User: The target is serine/threonine-protein kinase B from Clostridium, possibly just one domain of it.

Target sequence: MVELSKILRPKLGKLLQNDNINHELINERYLANTLIQNINLDCINEEKIEIRECHFVNVTFNECSFKNVDFLDVVFENCDLSNLDFSEGSIHRVEFKACKLIGTNFSEGNLQNVLFEETLGRYLNFGYSKMKNVNFKQCNIQGSIFLGCDLKNVGFKGCDISNSEFTNTPLKTIDFSDSDISQVILTGTELKGAIVSPMQALDLARLLGVVIK

Starting minibinder sequence: NKEEIKKRIKRLKLQIKVYEILIRILVKVVKEGGTEEDVKTLKIYKEKLEETIIELIEVEKLL

Model: All structures and binding effects discussed here are computed predictions, not measurements.

User: What do L14R and V18I do in the first trial?

Model: Together they are predicted to make the design bind better, so this variant becomes the template for further substitutions. Both sit on the binder's first helix. Arg14 rests against target Tyr128 as leucine does, and adds a salt bridge to target Glu108, although binder Arg11 stops packing on that glutamate. Ile18, one carbon larger than valine, keeps target Tyr128 and also reaches Asn125 and Gly127. This trial cannot divide the credit between them.

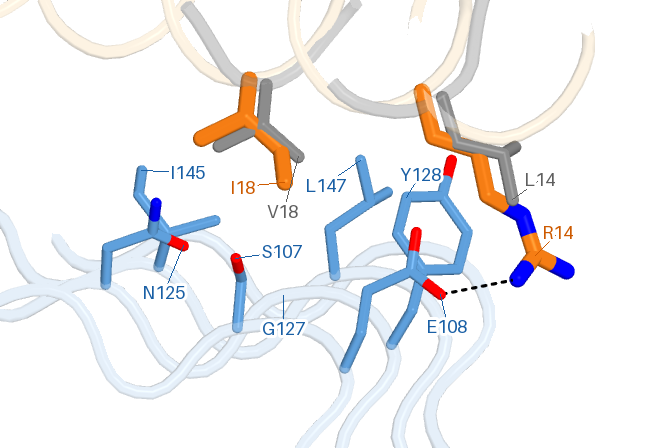
L14R and V18I near target Glu108, Asn125, Gly127 and Tyr128, with old side chains gray, new ones orange and target residues blue. Each close-up shows one of several predicted models, with close polar atoms joined by dashes; a bond that most other predictions lack is treated as absent in the text.

User: What about L22T?

Model: Predicted binding is far worse, and the template keeps Leu22. This first-helix leucine lies against target Tyr123 and Ile145. Threonine is shorter and partly polar, so it probably covers that hydrophobic surface poorly, but the variant has no reliable placement from which to read contacts.

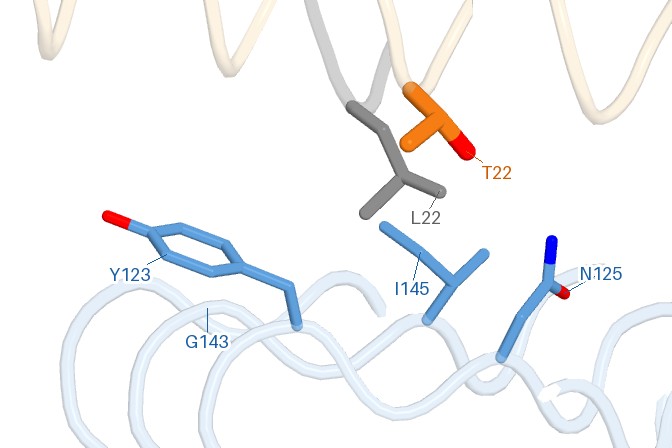
L22T beside target Tyr123 and Ile145.

User: How does I21H fare?

Model: It is expected to bind far worse, so Ile21 stays. From the first helix, the isoleucine packs against target Ile145 and Glu165. A flat, polar histidine ring may be a poor replacement for that aliphatic surface, though how this variant sits on the target is uncertain.

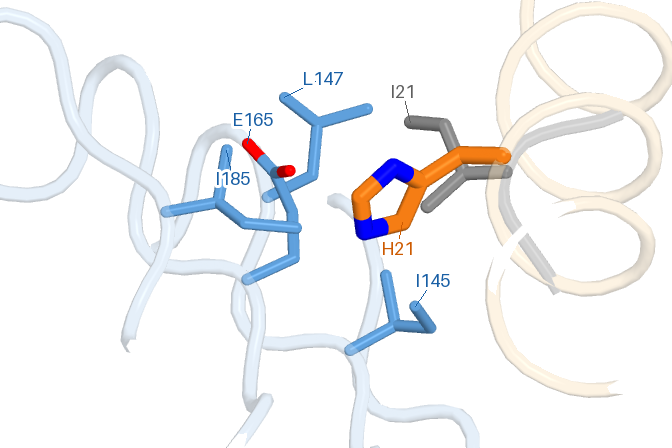
I21H laid onto the earlier design's pose, near target Ile145 and Glu165.

User: And R11Y together with T41H?

Model: Predicted binding is about the same, and neither is kept. On the first helix, Tyr11 trades arginine's salt bridges to target Glu88 and Glu108 for a hydrogen bond to Ser87, while packing against these residues. On the second, Thr41 only grazes the target, whereas His41 hydrogen-bonds to its Asn83 and touches its Ile102.

Elsewhere, binder Ile25 leaves target Tyr123, binder Tyr45 loses its hydrogen bond to the target's Gly103 backbone, and binder Arg8 approaches the like charge of target Lys67. Gains and losses may cancel.

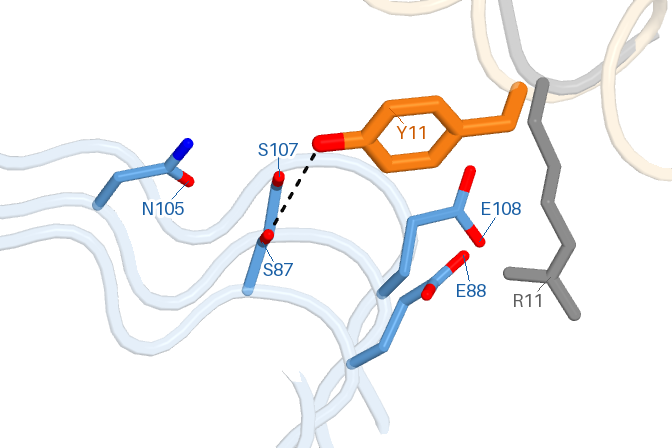
R11Y with target Ser87, Glu88 and Glu108.

User: What happens with T41Q alone?

Model: This variant is predicted to bind far better and becomes the template. Where threonine hardly reaches, Gln41 hydrogen-bonds to target Asn83 and packs against Ile102 and Tyr123. Glutamine's length plausibly spans the gap and delivers an amide to a polar partner. Binder Tyr45 also gains a hydrogen bond to the target's Tyr123 backbone, and binder Arg11 packs against target Glu108 again.

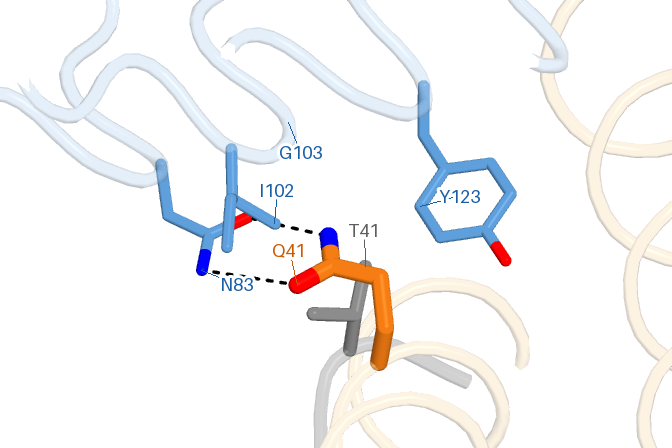
T41Q among target Asn83, Ile102 and Tyr123.

User: What does I21R do?

Model: It makes modelled binding far worse, leaving the template unchanged. Arginine might seem a natural partner for target Glu165, but no dependable bound arrangement emerges. Binder Ile21 also covers target Ile145, and that nonpolar contact probably matters more than a possible charge pair.

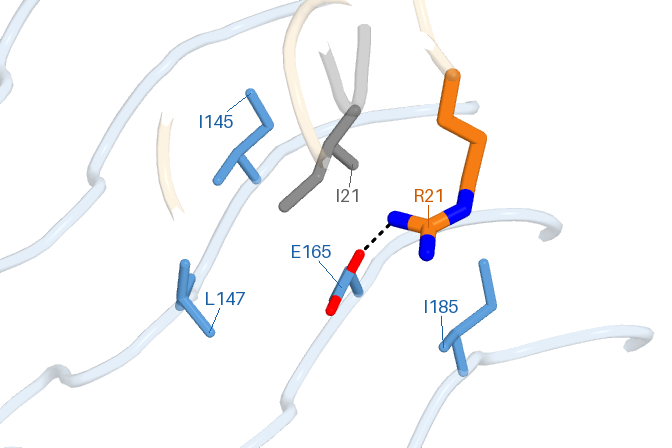
I21R near target Ile145 and Glu165.

User: How about I18A?

Model: The design is predicted to bind worse, so Ile18 remains. Isoleucine spreads over target Asn125, Gly127, Tyr128 and Ile145, while alanine merely brushes Asn125 and Ile145. A lone methyl group appears too small to fill this space.

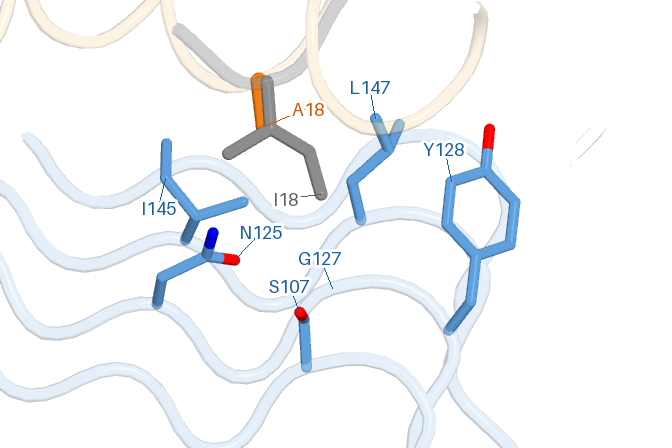
I18A facing target Asn125, Gly127, Tyr128 and Ile145.

User: What if I21R comes with K28R?

Model: Far worse binding is predicted, and the pair is dropped. In the template, Lys28 on the first helix only skims target Asn163 and Gln183, while binder Ile21 packs against target Ile145 and Glu165. The variant cannot be placed with confidence. I21R alone is already very costly, so the effect of K28R is unclear beyond offering no rescue.

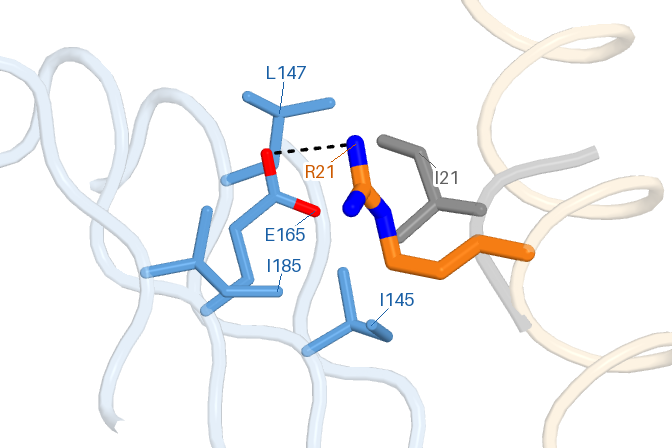
I21R from the paired substitution, with target Ile145, Leu147 and Glu165.

User: What comes of L26M plus V29Y?

Model: Computed binding is essentially unchanged, and the template stays. Both positions are on the first helix. Met26 lies against target Tyr123 as leucine does, consistent with one hydrophobic chain standing in for another. Binder Val29 has only glancing contact with target Arg122 and Tyr123, and the larger tyrosine does little more with Tyr123 and Gln142.

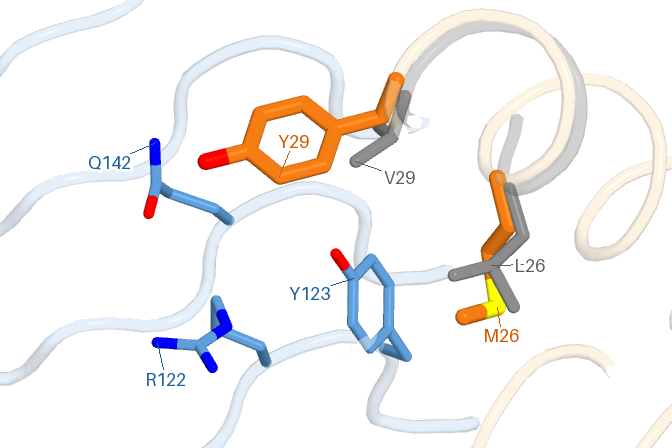
L26M and V29Y near target Arg122, Tyr123 and Gln142.

User: And L26K?

Model: That substitution is predicted to bind far worse and is not kept. Lysine scarcely meets target Tyr123, suggesting that the ring needs a nonpolar neighbour such as leucine here. Binder Val29 settles against the ring, but binder Ile18 loses target Asn125 and Ile145, and binder Arg11 stops packing on target Glu108.

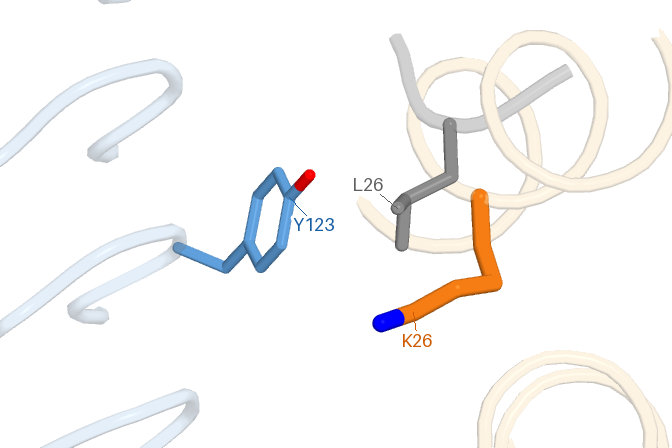
L26K beside target Tyr123.

User: What is the result of R14K with I25T?

Model: The pair is modelled to bind far worse, so neither enters the template. Lys14 still touches target Tyr128 but, despite its positive charge, lacks arginine's salt bridge to Glu108. Further along the first helix, Ile25 packs against target Gly143 and Ile185, whereas threonine finds no lasting contact. The binder shifts, its Arg11 losing the bridge to target Glu88 and packing on Glu108, and its Lys17 leaving target Leu147. Either substitution, or both, could be responsible.

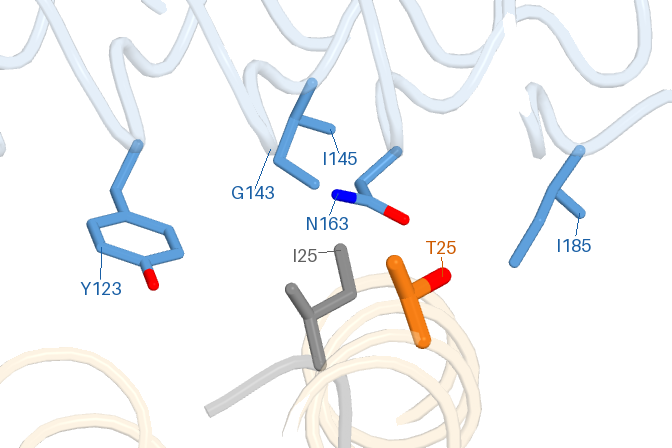
I25T near target Tyr123, Gly143 and Ile185.

User: How does K17Y compare?

Model: It is predicted to bind better, and Tyr17 joins the template. At this first-helix position, both side chains rest on target Leu147. An aromatic ring probably offers that leucine a broader nonpolar face than flexible, charged lysine does. Binder Tyr45 also picks up packing against target Gly103.

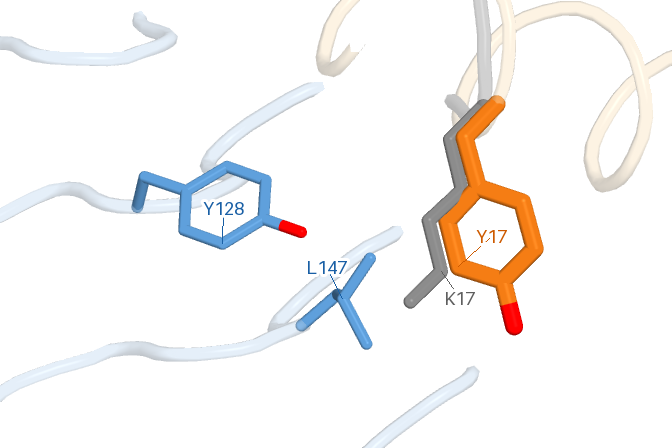
K17Y with target Tyr128 and Leu147.

User: What about R14V?

Model: Expected binding is worse, so Arg14 stays. Valine keeps contact with target Tyr128 but cannot form the salt bridge to Glu108, a likely source of the loss. Binder Gln15 also loses its hydrogen bond to target Asn125, and binder Ile18 parts from target Gly127.

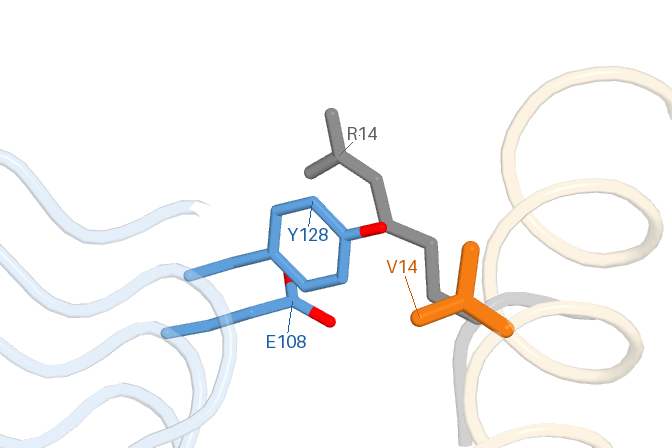
R14V beside target Glu108 and Tyr128.

User: What does I21S give?

Model: A variant predicted to bind far worse, which is set aside. Serine hydrogen-bonds to target Glu165 but gives up isoleucine's packing there and on Ile145. Binder Gln15 loses its hydrogen bonds to target Ser107 and Asn125, and binder Glu37 its salt bridge to target Lys100. Taken with histidine and arginine, this suggests that the position needs hydrophobic bulk even beside a charged target residue.

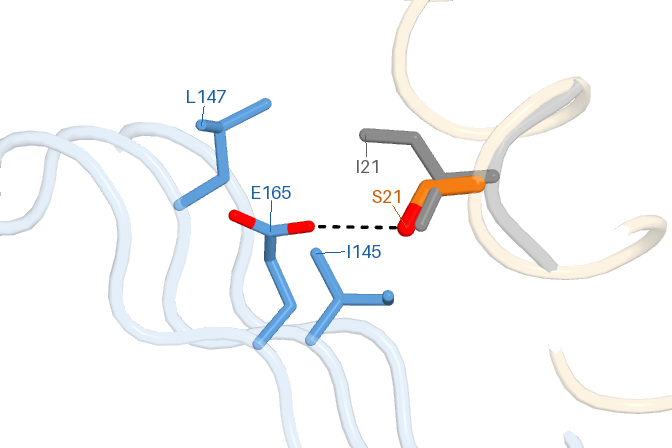
I21S near target Ile145 and Glu165.

User: And R14L, which restores the starting residue?

Model: The prediction is worse binding, and the template holds. Like valine, leucine retains target Tyr128 without the bridge to Glu108. Again binder Gln15 lets go of target Asn125, and binder Ile18 of target Gly127. Because only position 14 changes, this trial shows that arginine contributes in its own right, at least in this template.

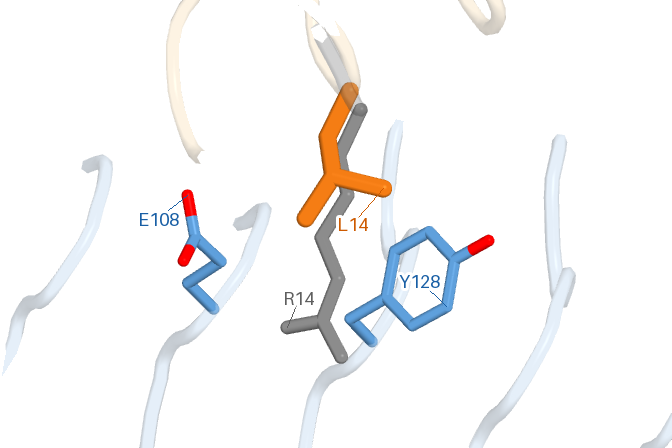
R14L with target Glu108 and Tyr128.

User: How do R14K and Q41T do together?

Model: They are predicted to bind far worse, and neither is carried forward. Lys14 again touches target Tyr128 without bridging to Glu108, perhaps lacking arginine's reach and broad charged tip. Thr41 loses the hydrogen bond to target Asn83 and most contact with Ile102 and Tyr123. Binder Gln15 also loses its bonds to target Ser107 and Asn125, and binder Ile18 its packing on that asparagine. The T41Q trial suggests that removing glutamine matters, though the shares cannot be separated here.

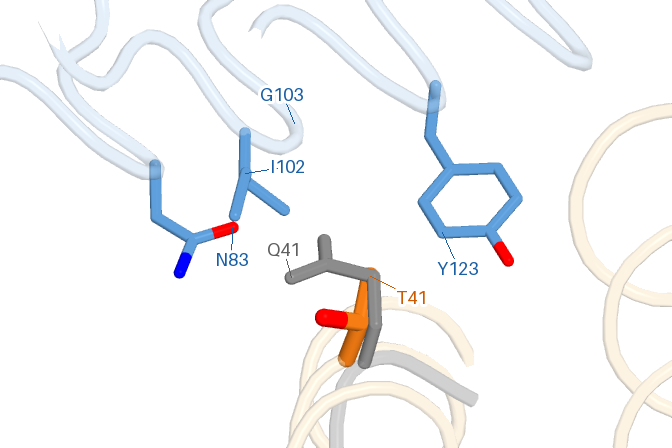
Q41T among target Asn83, Ile102 and Tyr123.

User: What happens with R11E and L22Y?

Model: Computed binding is far worse, so the template is retained. Binder Arg11 packs against target Glu88 and Glu108 and forms a salt bridge with the former. Glutamate makes no stable contact, plausibly because those acids repel it. Binder Tyr22 still meets target Tyr123 and Ile145 as leucine does, so its own contacts show no clear penalty, though this pairing cannot clear it. Binder Gln15 loses its bond to target Asn125, and binder Glu37 separates from target Lys100 and Ile102.

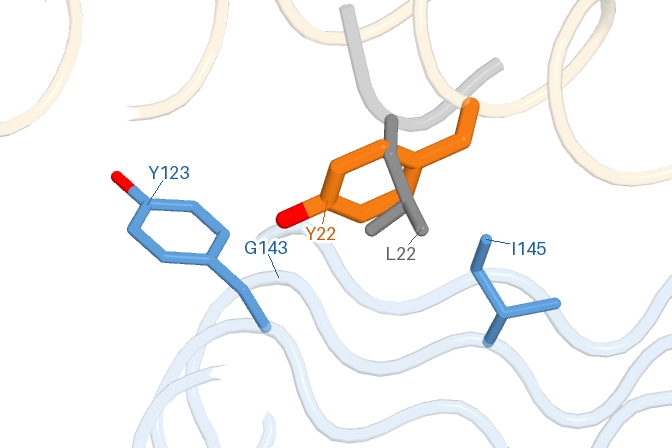
L22Y near target Tyr123, Gly143 and Ile145.

User: Which design ranks highest overall?

Model: The template carrying L14R, K17Y, V18I and T41Q, which is predicted to bind far better than the start and has a confidently modelled interface.

Its sequence: NKEEIKKRIKRLKRQIYIYEILIRILVKVVKEGGTEEDVKQLKIYKEKLEETIIELIEVEKLL

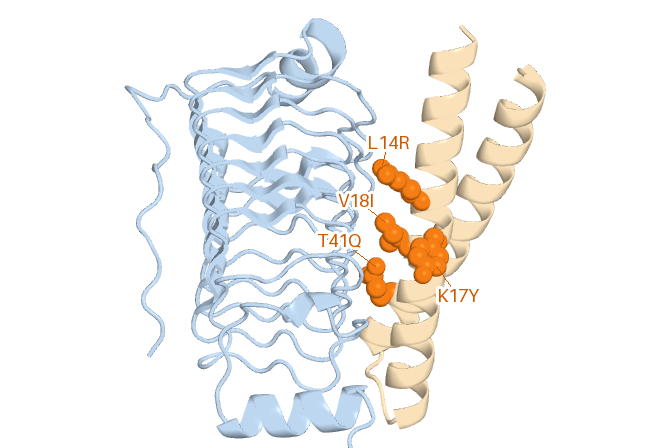
The whole final complex, with the target pale blue, the binder pale orange and the side chains that differ from the start as orange spheres.

User: What does this target want from a binder?

Model: The predictions favor a hydrophobic stripe along the binder's first helix. Ile18, Ile21, Leu22 and Leu26 cover the target surface around Tyr123, Tyr128 and Ile145, and each appears to need a sizeable nonpolar side chain. Binder Ile25 extends the stripe, though its role is never isolated, and tyrosine at binder position 17 suits target Leu147 better than lysine.

Around that stripe, they favor polar side chains long enough to reach their partners. The binder's Arg11 and Arg14 meet target Glu88 and Glu108, and its Gln15 bonds to target Ser107 and Asn125. On the second helix, Gln41 is strongly preferred to threonine, bonding to target Asn83 while packing on Ile102 and Tyr123. Binder Glu37 and Asp38 pair with the target's Lys100 and Arg122 patch, and binder Ile44 and Tyr45 add packing and backbone hydrogen bonds, though no trial varies them.

The predictions argue against polar or charged residues within the stripe, shrinking position 18 to alanine, replacing Arg14 and, probably, putting an acid at position 11. A new hydrogen bond or a nearby opposite charge is no assurance of making up for lost hydrophobic packing.